Reading an antibody interface on a bacterial Nif11 domain

The surface this antibody Fv covers is a largely helical patch of a bacterial Nif11 domain-containing protein, where charged side chains sit among hydrophobic ones and loops run along the edges.

Target: MAREGSGGLLPEGESLRRALRWLDERAREAPNVDRAGAIAEAGRRFDLTPLEEEFLIRSWRSPGAAGG

Starting design: VH: EVQLVESGGGLVQPGGSLRLSCAASGFTFSSYFMNWVRQAPGKGLEWVGQIRSKSVGSTTHYAESVKGRFTISRDDSKNSLYLQMNSLKTEDTAVYYCAREDVQRPLGIDYWGQGTTVTVSS VL: DIVMTQTPLSLSVTPGQPASISCKSSQSLLNIDGINLLNWVLQKPGQSPQRLIYEASNRDSGVPDRFSGSGSGTDFTLKISRVEAEDVGVYYCMQYFFLFTFGQGTKLEIK

Modelled complex:
């Protein structure tokens, strides 16, 4: 489940992978989720570091991936 | 229309303090991350710091050059961003810009204020 | 910190001719979805900065199509196909992969 080499200094870790799965499930259940709020909740649930939270703010469901 | 208006700049001696304000209008201020960016005379742009929205705890981040001396705060009821600058140095002389960051559509900095000038000089 | 390096730092162009500005980052700016987290920003004389390009290649609203951004990962280019007098100013690349860092700026002048 490694993402090494996909984007430079991307944070990689068990907590981040769990947070991403949880966020994806939440977005599937509530497509109009408040993005910043969901990421903050994931940070608390999975004890994300500030680096991991900043990564999610910029990378989870980014506008270009959504079909921009 | 989105507007960001900085104020509070002026002349101050080294070791002094100043507090800058940024009045926001035309958008839901409480939903945005806000940033300070500065530009020394004849020099390039330098990011100073960020304050996040209330929904993510209004946490702050600072450039190493200002950490421990500058404090960013916000008052969502007044649509205002603040920069408290303490222990000022001559290298803090710059125009200070208020800068908006949309986190629902994270595309960098989308709006900039007109700037306010801080001069730190003996 | 992510270091952003621009070349050239100064550019003098005859009106109607093309211009090209290079920006290199000390690490990849690609996010998990393969999107480059780079802005190009213009500061015209006496004005505040304004965003021109986001995601390395997407023009902001109202930006003329003579501006184009390209590149990926660590190497990025801003091109102006035909420079006009109103294009004078300082151009910055800015990474937004981790907080924000600006390049040194490229001053564009008309000769």
């Amino acid at each position: 489940m490694a993402r090494e080499g996909s984007g430079g200094l991307l944070p990689e870790g068990e907590s981040l992978r769990r947070a991403l799965r949880w966020l994806d499930e939440r977005a599937r259940e509530a497509p109009n989720v408040d993005r910043a709020g969901a990421i903050a909740e994931a940070g608390r649930r999975f004890d994300l570091t500030p680096l991991e939270e900043e990564f999610l703010i910029r990378s989870w469901r980014s506008p270009g991936a959504a079909g921009g | 229309e989105v507007q960001l208006v900085e104020s509070g700049g002026g002349l101050v001696q080294p070791g002094g303090s100043l507090r800058l304000s940024c009045a926001a209008s035309g958008f839901t201020f409480s939903s945005y991350f806000m940033n300070w960016v500065r530009q020394a005379p004849g020099k390039g742009l330098e990011w100073v710091g960020q304050i996040r929205s209330k929904s993510v705890g209004s946490t702050t981040h600072y450039a190493e050059s200002v950490k421990g001396r500058f404090t960013i705060s916000r008052d969502d009821s007044k649509n205002s961003l603040y920069l408290q600058m303490n222990s000022l140095k001559t290298e803090d002389t710059a125009v200070y810009y208020c800068a908006r960051e949309d986190v629902q559509r994270p595309l960098g900095i989308d709006y900039w204020g007109q700037g306010t000038t801080v001069t730190v000089s003996s | 910190d992510i270091v952003m390096t621009q070349t050239p730092l100064s550019l003098s162009v005859t009106p109607g001719q093309p211009a090209s500005i290079s920006c290199k980052s000390s690490q990849s700016l690609l996010n998990i979805d393969g999107i480059n987290l780079l802005n190009w920003v213009l500061q015209k004389p006496g004005q505040s900065p304004q965003r021109l390009i986001y995601e390395a290649s997407n023009r902001d609203s109202g930006v003329p199509d003579r501006f184009s951004g390209s590149g990926s990962g660590t190497d990025f280019t801003l091109k102006i196909s035909r420079v006009e007098a109103e294009d004078v100013g300082v151009y910055y690349c800015m990474q937004y992969f981790f907080l924000f860092t600006f390049g040194q700026g490229t001053k564009l002048e008309i000769k």

At the start, VH lies against target R35 to A40 and reaches E53, E54, I57, R58 and P63, while VL mainly follows the target from L51 to A65. Binder residues carry a VH or VL label, and numbering is sequential along each chain. All structures and outcomes here are computed, with no confirmation by experiment. Each variant is made from the best design so far and compared with it.

1. Claim: the VH P106->G variant and the starting design bind about equally. True or false? Prediction: false, the variant binds worse. This CDR-H3 proline rests against target R35 and P63, and the variant cannot be placed reliably. Glycine probably gives up both that packing and the stiffness of the ring.

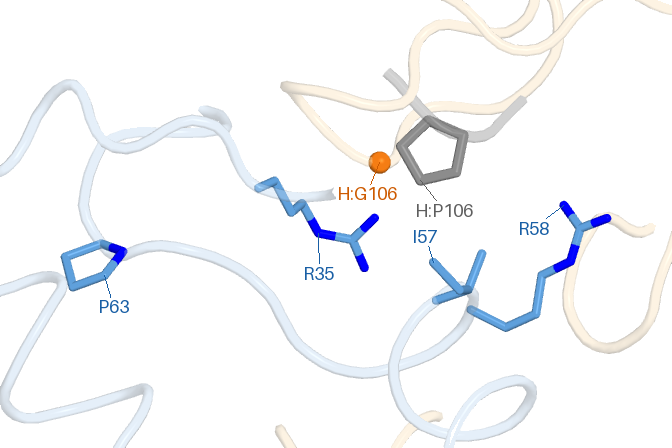
VH P106->G, with the old side chain gray, the new residue orange and target R35, I57, R58 and P63 blue. Throughout, dashed lines are the polar contacts of just the one model drawn; the description keeps to bonds found in a majority of the models.

2. How would VH R52->Y / VH E101->D / VL F100->D change engagement with the target? Prediction: it weakens engagement greatly. VH R52 forms salt bridges with target E53 and E54, while VH E101 pairs with target R58 and VL F100 lies against it. The new arrangement is uncertain. Disrupted charge pairing is a plausible cause, but no single edit can be blamed.

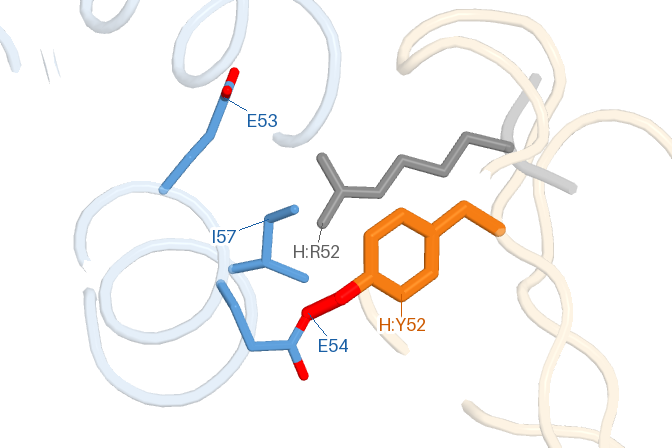
VH R52->Y beside target E53, E54 and I57.

3. Does the VH Q104->F / VH L107->F / VL F100->K variant still hold the target as well? Prediction: no, it holds on far less well. VH Q104 hydrogen-bonds to the backbone of target R35, and VH L107 touches target P63. No dependable pose emerges, but phenylalanine cannot make that bond, and lysine would bring like charge near target R58.

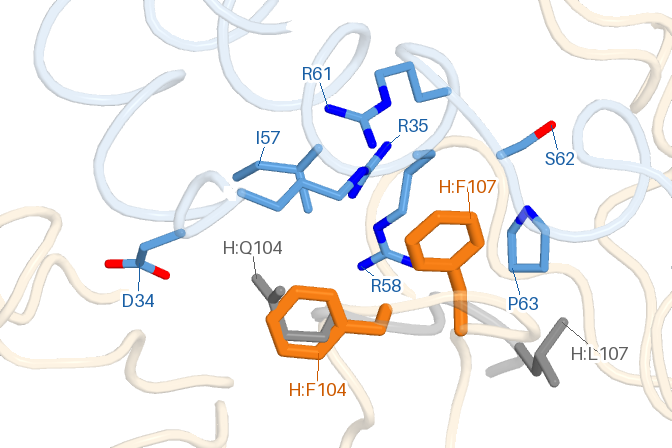
VH Q104->F / VH L107->F laid onto the earlier pose, with target D34, R35 and P63.

4. Should we expect VH S55->L to boost binding? Prediction: no, expect a decline. This CDR-H2 serine only grazes target D34, A36, G37 and A40. The leucine's placement is unclear, so the contacts do not explain the drop.

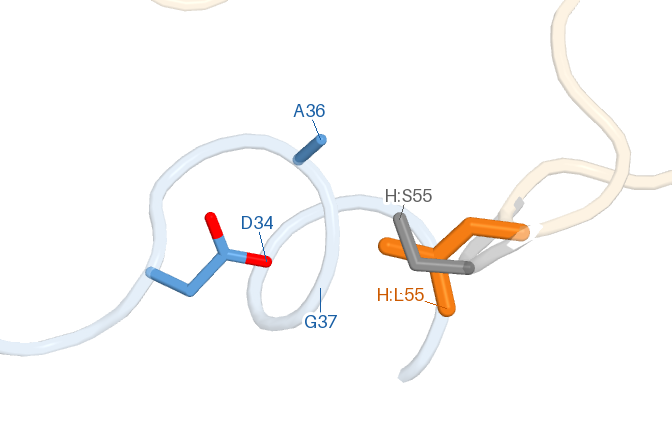
VH S55->L near target D34, A36 and G37.

5. What does VL L99->Q do to the interaction? Prediction: nothing notable, the interaction holds. This CDR-L3 position stops packing against target E54 but keeps its backbone hydrogen bond there and adds one to target R58. VH Q104 also gains a bond to target D34. Gains and losses may cancel, and the edit is not kept.

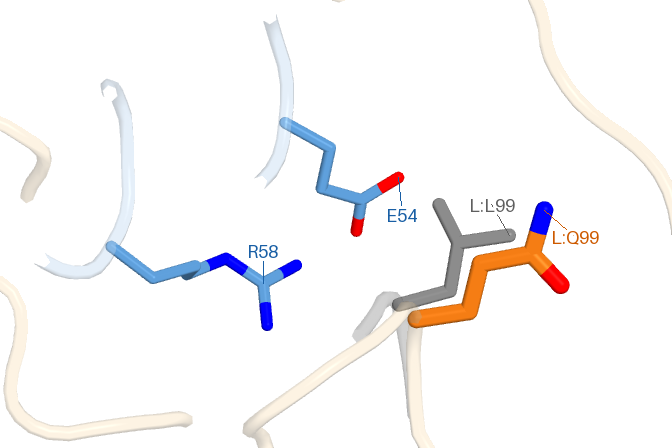
VL L99->Q with target E54 and R58.

6. Claim: the VL F100->R variant and the best design so far bind about equally. True or false? Prediction: false, the variant binds much worse. The original ring lies against target R58, and aromatic faces suit arginine. With no reliable structure for the variant, repulsion between the two arginines is a reasonable guess.

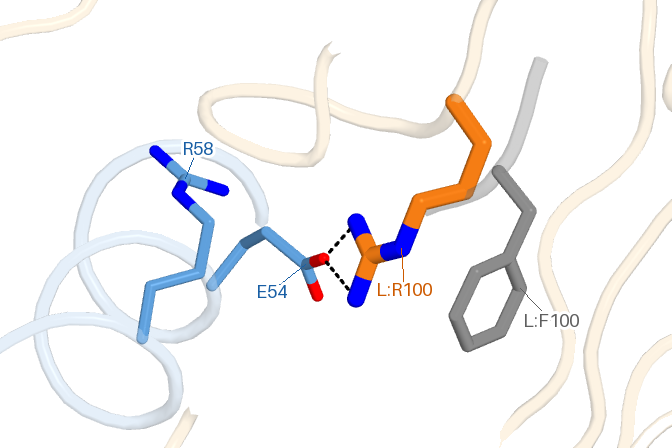
VL F100->R with target E54 and R58.

7. How would VH E101->W change engagement? Prediction: it weakens engagement sharply. The CDR-H3 glutamate makes a salt bridge with target R58. Where tryptophan would sit is unresolved, but it is bulky and uncharged, so losing the bridge probably matters.

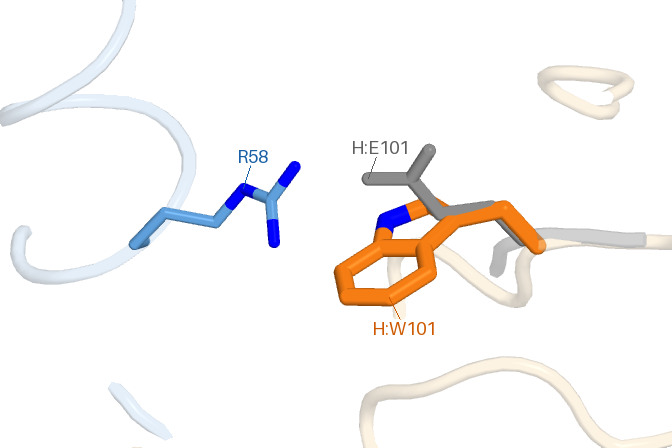
VH E101->W laid onto the earlier pose, with target R58.

8. Does the VL N31->H variant hold on as well as before? Prediction: no, it holds on less well. This CDR-L1 asparagine touches target S59 and hydrogen-bonds to target S62. A larger ring may fit poorly there, although the variant's pose is too uncertain to tell.

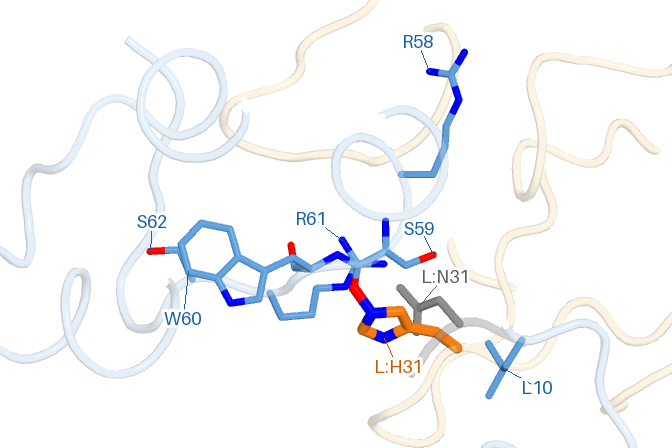
VL N31->H near target L10 and R58 through S62.

9. Should we expect VH S53->N / VL Y96->G / VL F97->T to boost binding? Prediction: no, expect a decline. VL Y96 makes a backbone hydrogen bond to target R58. VH S53 only brushes target A36, as VL F97 does target G7, L9, L10 and R58. Removing two rings might unsettle CDR-L3, but the new contacts are unknown and the edits cannot be separated.

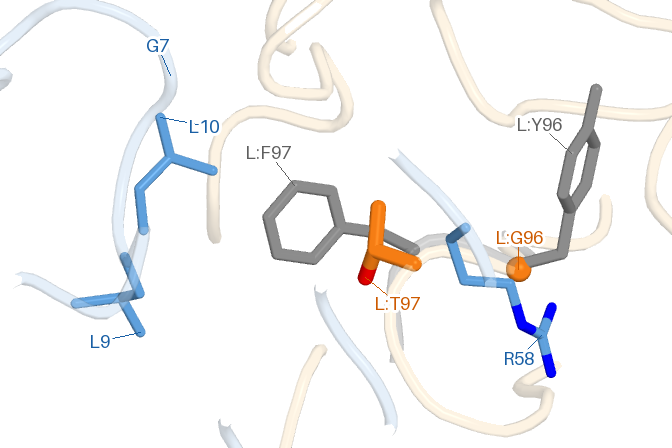
VL Y96->G / VL F97->T laid onto the earlier pose, with target G7, L9, L10 and R58.

10. What does VH R52->Y / VH E101->D / VL F98->R do to the interaction? Prediction: it loosens the interaction. Both salt-bridging VH residues change again, and VL loses a ring that sits against target L51 and E54. Without a trustworthy pose, any of these edits could contribute.

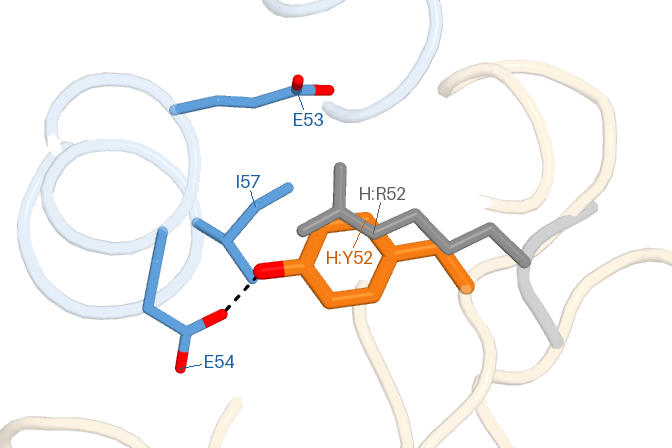
VH R52->Y with target E53, E54 and I57.

11. Claim: the VL N31->S / VL I35->T / VL L37->N variant and the best design so far bind about equally. True or false? Prediction: false, the variant binds far worse. VL N31 meets target S59 and S62, VL I35 meets target G64, and VL L37 skims target R58. No clear pose results. Smaller or more polar residues may together leave CDR-L1 poorly packed.

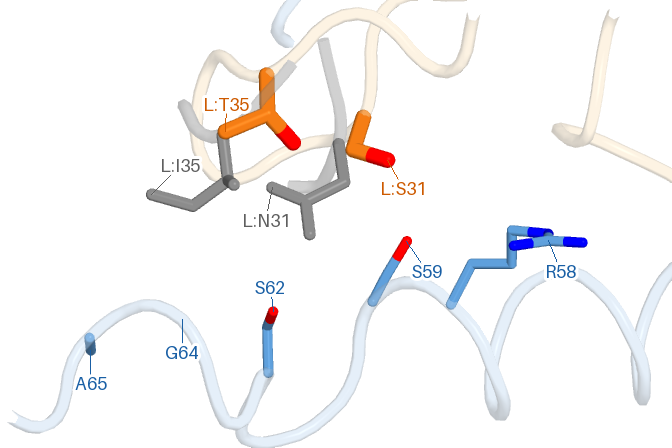
VL N31->S / VL I35->T near target S59, S62 and G64.

12. How would VL D33->Y change engagement? Prediction: it strengthens engagement. The CDR-L1 aspartate hydrogen-bonds to target S62 and touches A65. Tyrosine instead spreads over target S59, W60 and R61 and bonds to the R61 backbone. Its broad ring likely suits this helix end, and the variant becomes the best design so far.

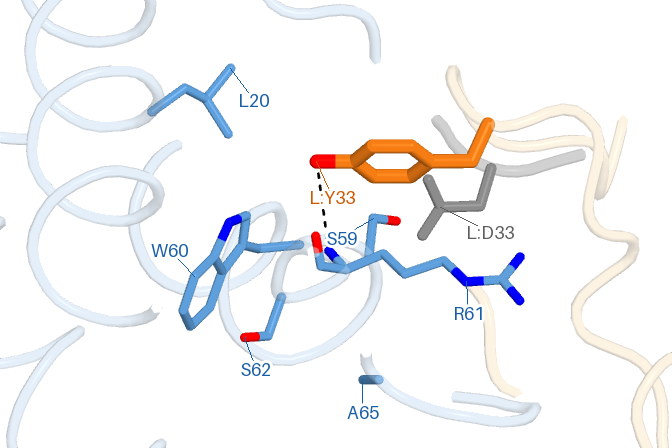
VL D33->Y with target S59 through S62 and A65.

13. Does the VL L99->G variant still hold on as well? Prediction: yes, and even better. The backbone hydrogen bond to target E54 is joined by one to R58. VH P106 and VL Y96 also engage target R58, and VL N31 bonds to target S59, though VH R52 loses its bridge to target E54. Glutamine here makes the same backbone bonds without benefit in the starting design, so glycine's small size or flexibility may be what helps. The edit is kept.

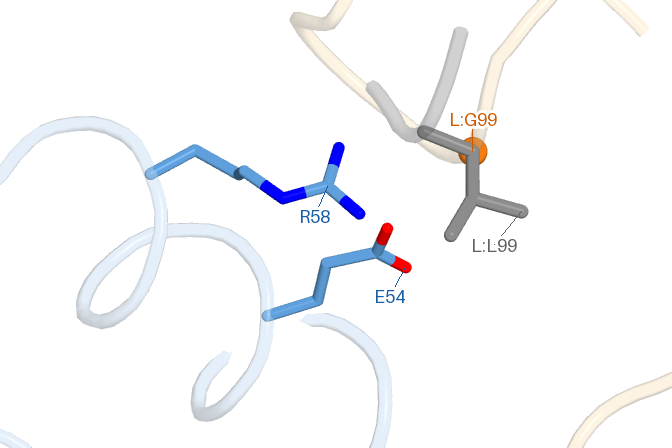
VL L99->G with target E54 and R58.

14. Should we expect VH S55->L / VH V56->F / VH I109->L to boost binding? Prediction: yes, a boost is likely. VH L55 now settles against target A36 and A40. VH F56 keeps valine's contacts with those alanines and reaches target I39 and I57, while VH position 109 has no lasting contact either way. Nearby, VH V103 gains packing, VH R52 trades contacts and VH Q104 loses some. Fuller hydrophobic coverage is a plausible reason, but VH S55->L alone does worse in the starting design, so credit belongs to the set. All three carry forward.

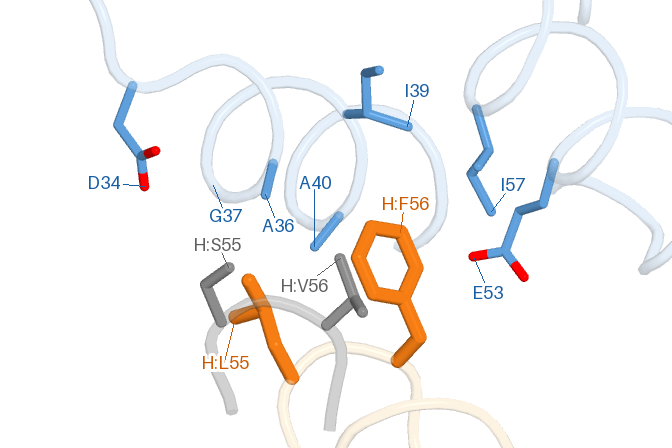
VH S55->L / VH V56->F with target A36, I39, A40 and I57.

15. What does VL Y96->R do to the interaction? Prediction: it loosens the interaction. The backbone bond to target R58 survives and VH F56 gains contact with target E53. However, VH R52 loses its bond to the target P50 backbone, and VL I2 and VL Q27 leave target L9. The tyrosine may support the interface indirectly.

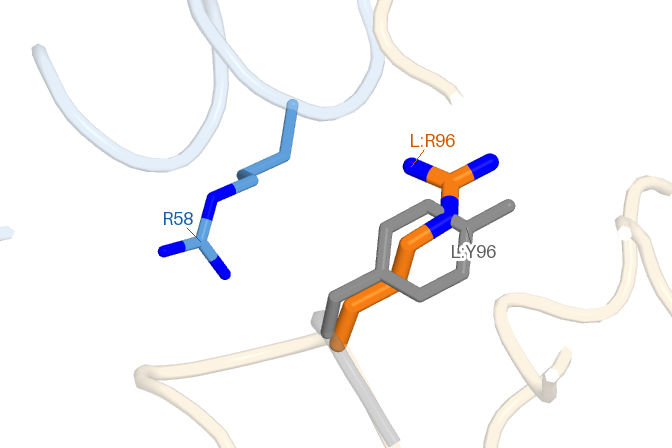
VL Y96->R beside target R58.

16. Claim: the VH R105->E variant and the best design so far bind about equally. True or false? Prediction: true, about equally. Neither side chain at this CDR-H3 position touches the target consistently, which may be why charge reversal is tolerated, even as VL F97 loses contact with target F55. The edit is not kept.

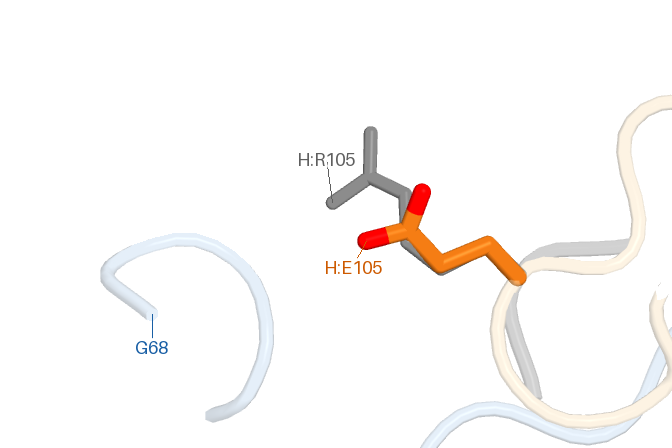
VH R105->E with target G68.

17. How would VL Y33->F change engagement? Prediction: it weakens engagement. Both rings cover target S59, W60 and R61, so direct contacts do not explain the difference. Elsewhere, VL N31 loses its bond to target S59 and VL I2 leaves target L9, suggesting an indirect role for the hydroxyl.

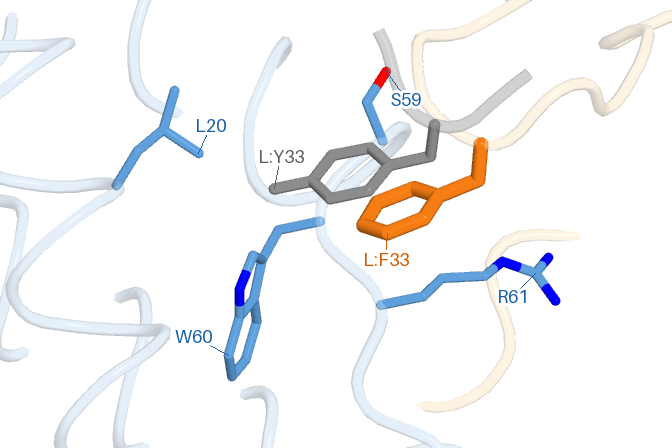
VL Y33->F with target L20, S59, W60 and R61.

18. Does the VL L37->F variant hold on as well as before? Prediction: no, it holds on less well. Either CDR-L1 residue touches target R58, but the binder shifts. VH P106 replaces VH V103 against target I57, VH Q104 loses its bond to the target R35 backbone, and VL I2 leaves target L9. The ring is probably too bulky here.

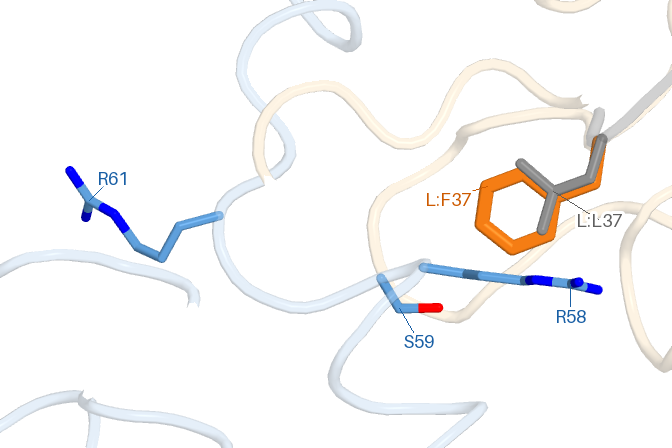
VL L37->F with target R58, S59 and R61.

The best design overall is variant 14, carrying VH S55->L / VH V56->F / VH I109->L / VL D33->Y / VL L99->G. It is predicted to bind far better than the start, and its interface is modelled with confidence.

Final design: VH: EVQLVESGGGLVQPGGSLRLSCAASGFTFSSYFMNWVRQAPGKGLEWVGQIRSKLFGSTTHYAESVKGRFTISRDDSKNSLYLQMNSLKTEDTAVYYCAREDVQRPLGLDYWGQGTTVTVSS VL: DIVMTQTPLSLSVTPGQPASISCKSSQSLLNIYGINLLNWVLQKPGQSPQRLIYEASNRDSGVPDRFSGSGSGTDFTLKISRVEAEDVGVYYCMQYFFGFTFGQGTKLEIK

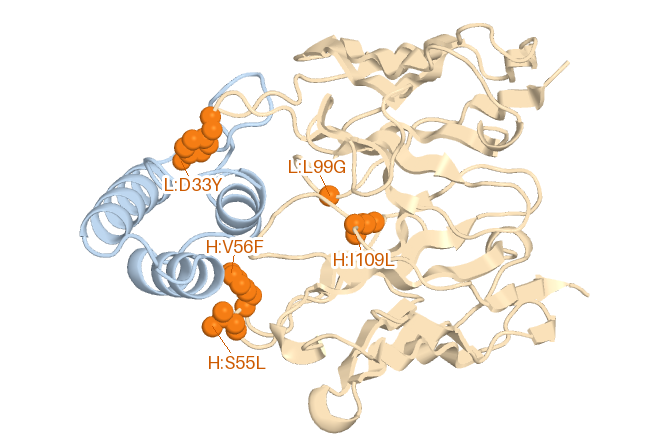
The whole final complex, with the target pale blue, the binder pale orange and side chains that differ from the start as orange spheres.

What does this target want from a binder? The predictions favor surrounding target R58 with an acid at VH 101, an aromatic ring at VL 100, proline at VH 106 and backbone hydrogen bonds from VL Y96 and VL G99. They favor tyrosine at VL 33 across target S59 to R61, with asparagine at VL 31 alongside. The favored design also covers target A36, I39, A40 and I57 with the hydrophobic pair VH L55 and VH F56, keeps VH R52 paired with target E53, and rests VL F97 and VL F98 against target L9 and F55.

The predictions argue against a charge at VL 100, replacing the VH 101 acid with a bulky ring, arginine at VL 96, larger rings at VL 31 or VL 37, and removing the hydroxyl of VL Y33. Glycine depends on the position, favored at VL 99 and disfavored at VH 106.